Design review of a minibinder against Bacillota serine acetyltransferase

The target was serine acetyltransferase from Bacillota, an enzyme of cysteine biosynthesis.

Target sequence: MSIQSKEDLLYYLEQDRIALKRPAGFVLQKDNIWKFEILLRKAEYYCNCMPGKLKKISSIYKRRLYRLVAKCGGFSIPINCFGPGLSIAHCGAIVVNDTARIGKNCRIHEGVTIGATGKNGQAAIIGDNCFLATGAKVIGAVHLGNDIAVSANAVVTKSFSEDKITLGRVPAKKISNHSSRDFLADGLFEN

The binder was a 64-residue miniprotein with this starting sequence: DKKKFYERFLEVVDDLGVKDEEDLDLLSRILDLFKPKGISVEEAMELLEKAREEIREKRKKKKK

In silico complex, binder last:
């Protein structure tokens, strides 16, 4: 669920690379999305794995993330919200509340909000292999199953525990039995 | 051993008050060479102290 070791860091970085379909051992100079995900995972590692005051080392990576936010179009993505294999599709505003927990292999587009309600509200718990299309909103302490596609501009305000479905509309409802799978990188599901 | 490096790293960051993206990149690259690439603690400390001095000298020149 979160990075708890150096081995986890390496695994998360490799899965993120595969999810983004980026080449091994090489980071293009202007690849701001991949750079953002690398810095995000390193911030998670130092925050989660260093004892006491040494957690402050994560601030180096958090400062670099902050400066990269503008180049990415407004990524407001806290540490420890996403499992390995995160695929941020495009630059643009993405807003995620720090209580949100999303499983592995999530592909997320710009314009998405994963938000809490109220002063003390919690954000969603979202399963594995989910796809969040452009402008989708997932609001409140709801639970989403695995392999769910959330259609563009859909507004999810209740739980959907059924796997391998598509949600759409405002308020969102199940609109098909089509899973998220076709939106995800094949390398994440390979032997 | 490793704890001693991380403690010194944090001291350097706090002492310098690093804000410049170039300096943040340099310091994070030293961390990246130490972990996960695995240069020795001794090598990491040497690079850290060299980086501290370079950043300090650069700042003195900018003030003039």
């Amino acid at each position: 669920m979160s990075i708890q070791s150096k081995e986890d860091l390496l695994y998360y970085l490799e899965q993120d690379r595969i999810a983004l379909k980026r080449p091994a051992g090489f980071v293009l100079q202007k690849d701001n999305i991949w750079k953002f995900e690398i810095l995000l995972r390193k911030a998670e590692y130092y925050c989660n794995c260093m004892p006491g005051k040494l957690k402050k080392i994560s601030s180096i990576y958090k400062r670099r993330l902050y400066r990269l936010v503008a180049k990415c179009g407004g990524f407001s993505i806290p540490i420890n919200c996403f499992g390995p294999g995160l695929s941020i599709a495009h630059c643009g505003a993405i807003v995620v509340n720090d209580t949100a927990r999303i499983g592995k292999n999530c592909r997320i587009h710009e314009g998405v909000t994963i938000g809490a309600t109220g002063k003390n509200g919690q954000a969603a718990i979202i399963g594995d292999n989910c796809f969040l299309a452009t402008g989708a909103k997932v609001i409140g302490a709801v639970h989403l199953g695995n392999d769910i596609a959330v259609s563009a501009n859909a507004v999810v305000t209740k739980s959907f525990s059924e796997d391998k479905i598509t949600l759409g509309r405002v308020p969102a409802k199940k609109i098909s039995n089509h899973s998220s799978r076709d939106f995800l990188a094949d390398g994440l599901f390979e032997n | 051993d490793k704890k001693k490096f991380y403690e010194r790293f944090l001291e350097v960051v706090d002492d310098l008050g690093v804000k410049d993206e170039e300096d943040l990149d340099l310091l994070s690259r030293i961390l990246d060479l130490f972990k996960p690439k695995g240069i020795s603690v001794e090598e990491a400390m040497e690079l850290l102290e060299k980086a501290r001095e370079e950043i300090r000298e650069k700042r003195k020149k900018k003030k003039k």

The site was mostly helical. It combined a hydrophobic patch (M50, L54, I57, I60 and Y61) with basic residues, including K6, K42, K56, R63, R64 and R67. Nothing here was measured, and all structures and effects on binding are predictions.

At the start, the binder's first helix laid Y6, F9, L10 and V13 against the target. Its second helix contributed the nonpolar L24 and L31 and the acidic E21, D25 and D32. Each mutant was made from, and compared with, the best design so far, called the working design.

After D20Q, the binder was predicted to bind more loosely. Its loop residue D20 had only grazed target R67, and the mutant could not be placed reliably. Losing a negative charge near that arginine may have mattered, though so faint a contact explained little.

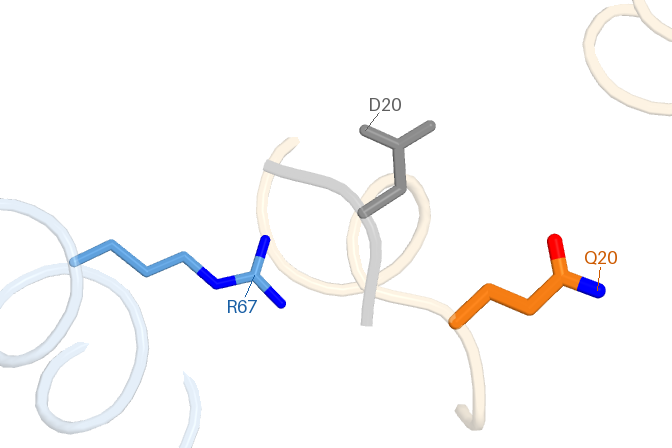
D20Q overlaid on the earlier design's pose near target R67, with the old side chain gray, the new one orange and target residues blue. These views use one predicted model apiece and draw its polar contacts as dashes; the text follows the consensus of the predictions, so the two can differ.

The next mutant combined K3R, D25E, L31Q and P36Y, and its predicted affinity worsened. On the binder, K3 had brushed target L54, D25 had formed a salt bridge with R64, L31 had rested on I57 and Y61, and the backbone of P36 had hydrogen-bonded to K6. No dependable pose emerged. A polar glutamine on the hydrophobic patch was a plausible cause, but no substitution could be singled out.

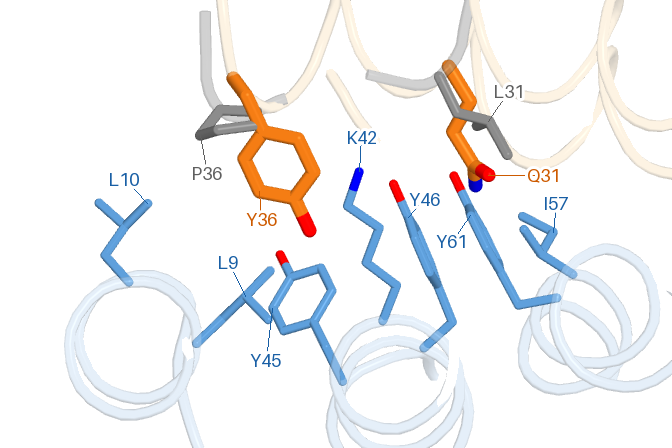
P36Y and L31Q overlaid on the earlier pose, with target L9, L10, K42, I57 and Y61.

K35A tended to improve binding greatly in the predictions, and became the working design. In the binder's second helix, the lysine had lain at the edge of target K6 and Y46, while the alanine lightly touched Y45 and Y46. Around target R64, binder S28 gained packing, D25 lost it and E21 lost its salt bridge. These shifts hardly explained so large a gain, which may have come from removing a positive charge beside a basic surface.

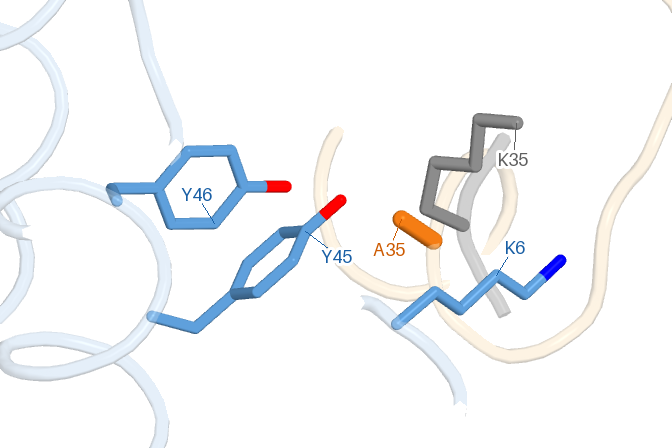
K35A beside target K6, Y45 and Y46.

Relative to the working design, Y6I seemed to strongly disfavor formation of the modelled complex. The binder's tyrosine had spread across target Y46, M50, L54 and I57, and the mutant had no trustworthy pose. Isoleucine was hydrophobic too, but probably too short to cover what the ring had covered.

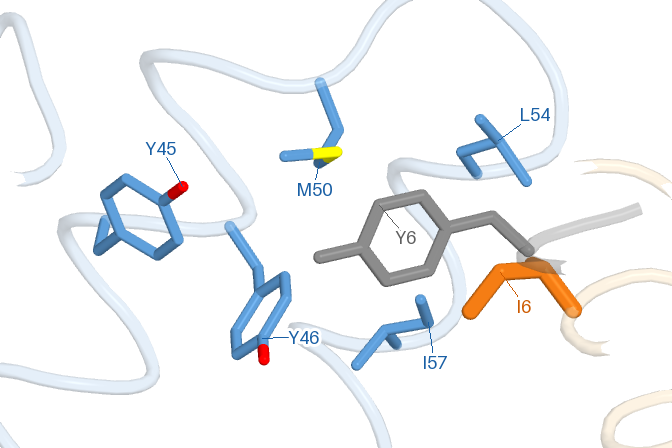
Y6I with target Y46, M50, L54 and I57.

D32N was predicted to weaken binding sharply. Binder D32 had formed salt bridges with target K42 and R64 and a hydrogen bond with Y61, whereas the mutant's placement was uncertain. Asparagine has nearly the same shape without the charge, which suggested that the charge itself was needed.

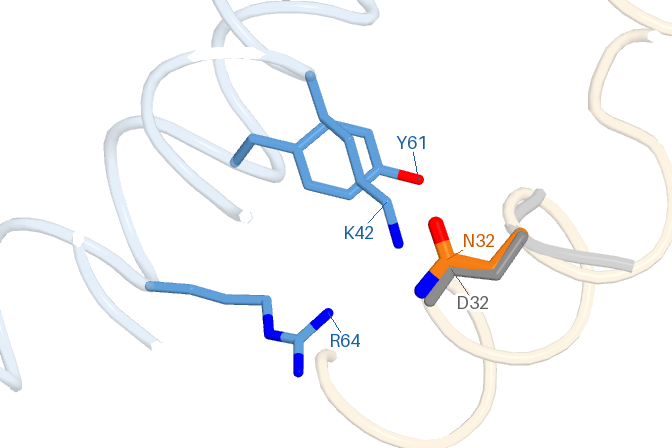
D32N overlaid on the earlier pose, with target K42, Y61 and R64.

With Y6M, D25E, S28G and L31Q in place, the binder appeared in the predictions to fall far short of the working design, again without a reliable pose. These substitutions removed the binder's ring from the hydrophobic patch, lengthened the acid paired with target R64 and R67, deleted a hydroxyl bonded to R64, and made the contact with I57 and Y61 polar. Glycine could also have loosened the helix. Their separate effects were unresolved.

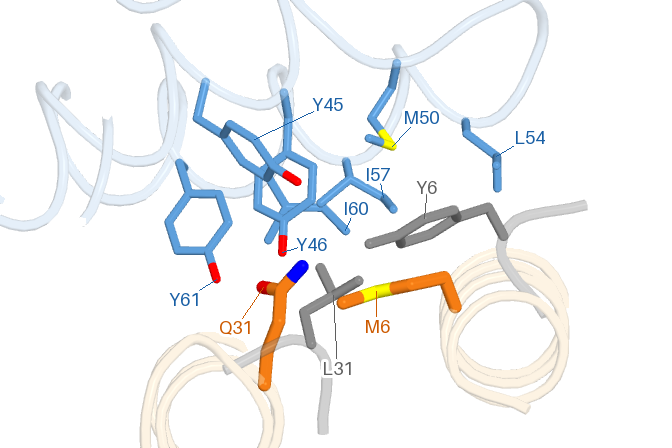
Y6M and L31Q with target M50, L54, I57 and Y61.

After L10A, the binder was expected to bind much more loosely. Its first-helix leucine had packed against target L54, K56 and I57, while alanine only skimmed L54 and K56. A new salt bridge from binder D14 to target K56 apparently could not make up for the lost nonpolar bulk.

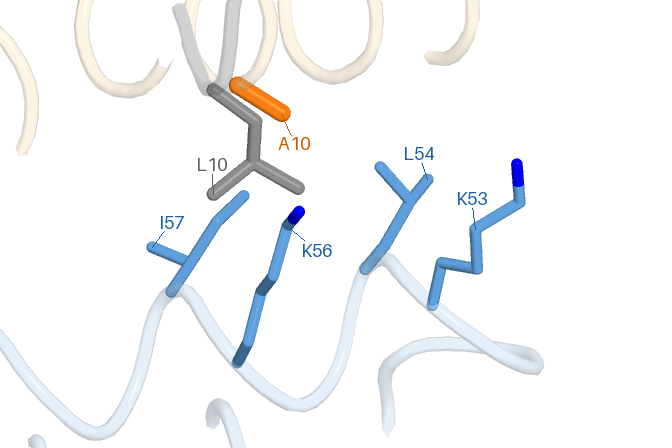
L10A with target L54, K56 and I57.

The next substitution was P36I, and predicted affinity improved greatly. In the binder's second helix, position 36 kept its backbone hydrogen bond to target K6, while its packing moved from target L10 to L9. Binder E21 and D25 recovered their lost contacts with target R64, although Y6 left Y46 and S28 no longer packed against R64. Isoleucine may have offered a better nonpolar fit while sparing the helix a proline. This mutant became the working design.

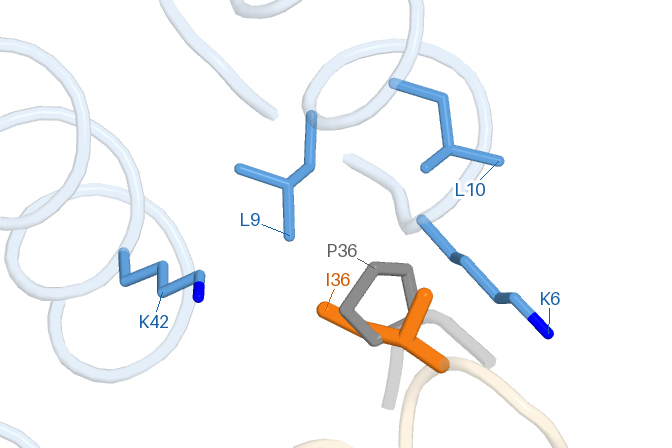
P36I with target K6, L9, L10 and K42.

V18M tended to leave modelled binding alone and was not kept. In the binder's loop, the valine's backbone had hydrogen-bonded to target R63. Methionine bonded through its backbone to R67 instead and lay against S59, I60 and R63, while binder L31 and D32 reached target Y46. The extra contacts brought no evident benefit, perhaps because a flexible side chain is costly to hold still.

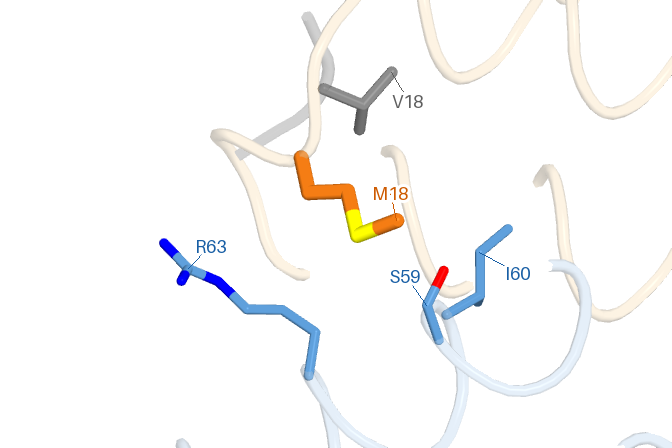
V18M with target S59, I60 and R63.

Y6P seemed to strongly disfavor the computed complex. Where the binder's tyrosine had covered target M50, L54 and I57, proline reached only L54. Binder L31 and D32 picked up target Y46, but L31 lost Y61 and L24 lost R63. As with isoleucine, the missing ring was a likely cause, and proline may also have distorted the first helix.

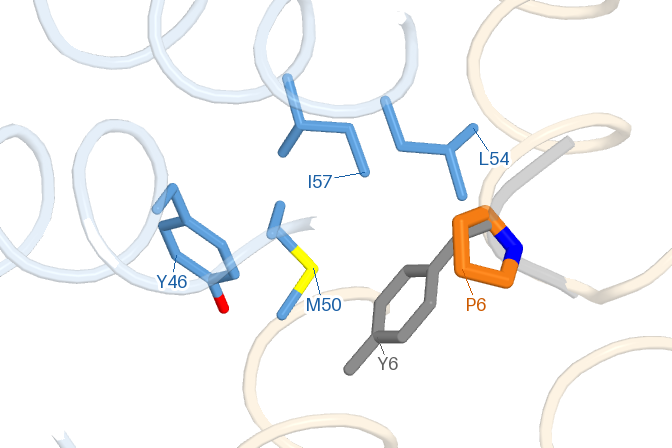
Y6P with target M50, L54 and I57.

I36Q was predicted to weaken binding. The binder's backbone hydrogen bond to target K6 and its packing against L9 gave way to glancing contacts with target L9, L10 and K42. Glutamine suits a helix well, so avoiding proline was apparently not the whole story, and a nonpolar side chain seemed to fit better beside those leucines.

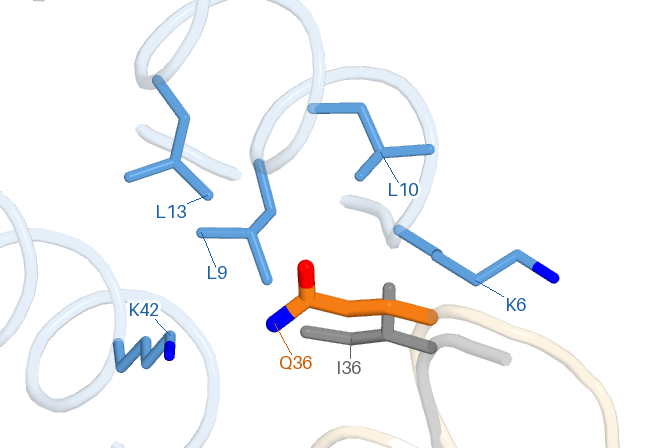
I36Q with target K6, L9, L10 and K42.

With E21V in place, the modelled binder appeared to underperform the working design. Early in its second helix, a salt bridge to target R64 was exchanged for packing against R67, and binder D25 stopped packing against R64. An acid probably suited these arginines better, although K35A had fared well despite losing the same bridge.

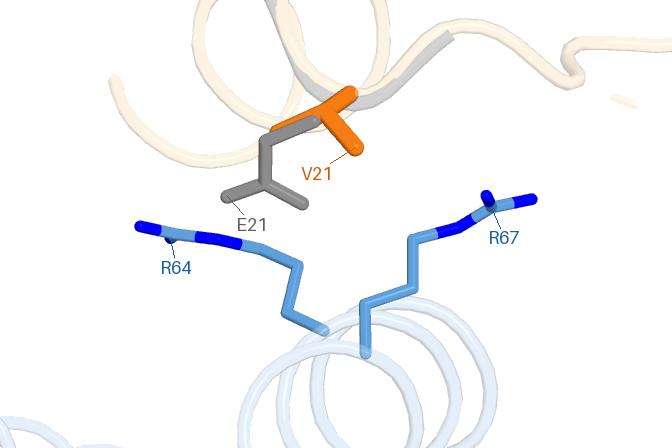
E21V with target R64 and R67.

After F9I, L24F, D25E and R56K, the binder was predicted to bind more tightly, and all four were carried forward. Binder I9 still met target I60, F24 still lay against I60, R63 and R64, and E25 kept the salt bridge to R64. The binder's own position 56, in its third helix, made no lasting contact with either side chain. Binder L31 gained target Y46 and I60, and E21 packed against R64, while the loop lost its backbone hydrogen bonds to R63 and R67. The ring of F24 may have fitted well against the arginines, but the gain belonged to the group.

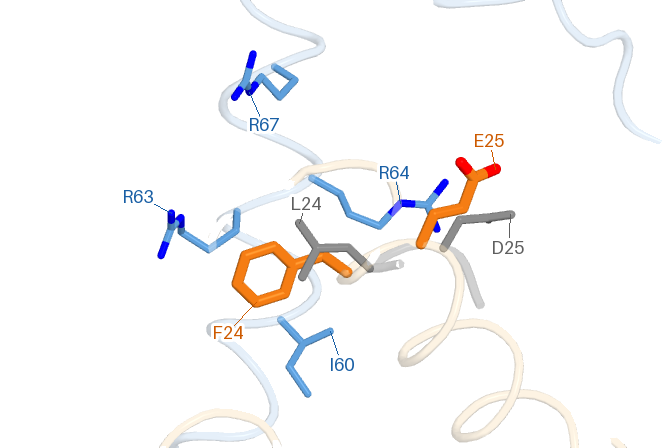
L24F and D25E with target I60, R63, R64 and R67.

E7Y, D14E, D32W and A35D were tried together, and predicted affinity worsened. Binder Y7 turned a faint contact with target L54 into packing, and D35 added a hydrogen bond to Y46 while keeping the backbone bond to K6. Binder I36 also settled against target K6 and L10. However, E14 lost the salt bridge to target K56, and W32 lay against L13 and K42, giving up the bridge to K42 and the hydrogen bond to Y61. The decline agreed with D32N, though it could not be pinned on position 32.

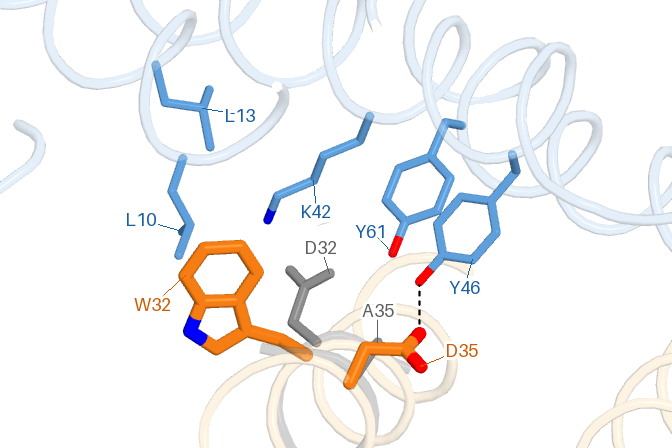
D32W and A35D with target L13, K42, Y46 and Y61.

L31I tended to leave predicted binding unchanged and was not adopted. Isoleucine kept the binder's contacts with target Y46, I57 and Y61 but lost I60, while binder I9 shifted from I60 to I57. The patch seemed to accept either branched hydrophobic side chain here.

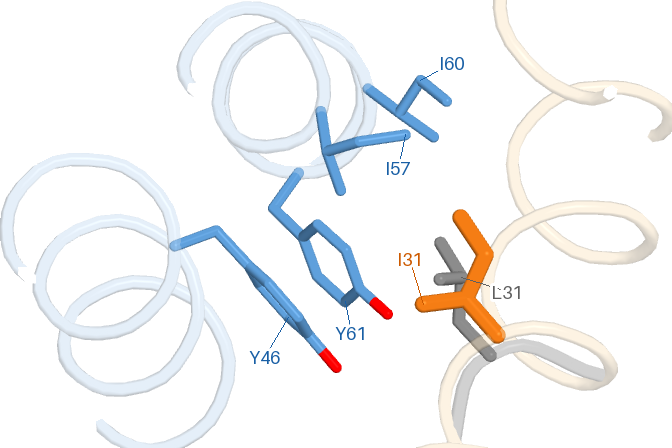
L31I with target Y46, I57, I60 and Y61.

The best design overall carried F9I, L24F, D25E, K35A, P36I and R56K. It was predicted to bind far better than the start, with a confidently modelled interface.

Final sequence: DKKKFYERILEVVDDLGVKDEEDFELLSRILDLFAIKGISVEEAMELLEKAREEIKEKRKKKKK

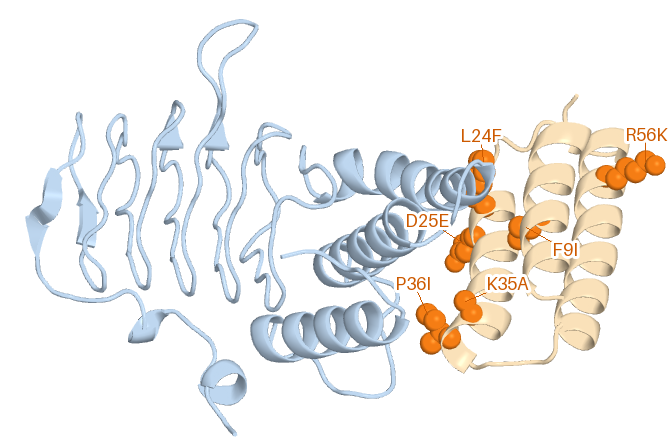
The final complex, with the target pale blue, the binder pale orange and side chains that differ from the start as orange spheres.

The predictions favored a binder that covered the target's hydrophobic patch and met the surrounding basic residues with acids. On the patch, they favored tyrosine at binder position 6 over target M50, L54 and I57, leucine at 10 against L54, K56 and I57, and leucine or isoleucine at 31 against Y46, I57 and Y61. Nonpolar residues at binder positions 9, 13 and 24 covered target I60, although their individual contributions were not isolated.

Among the charges, aspartate at binder position 32, facing target K42 and Y61, had the clearest support, followed by the acids at 20 and 21 near the arginines. The best design also paired binder E25 with target R64 and D14 with K56. Alanine was preferred to lysine at binder position 35, and isoleucine to proline or glutamine at 36, even though I36 had no steady contact in the final model. The predictions argued against shrinking the side chains at binder positions 6 and 10, neutralizing the acids at 20, 21 and 32, or placing lysine at 35.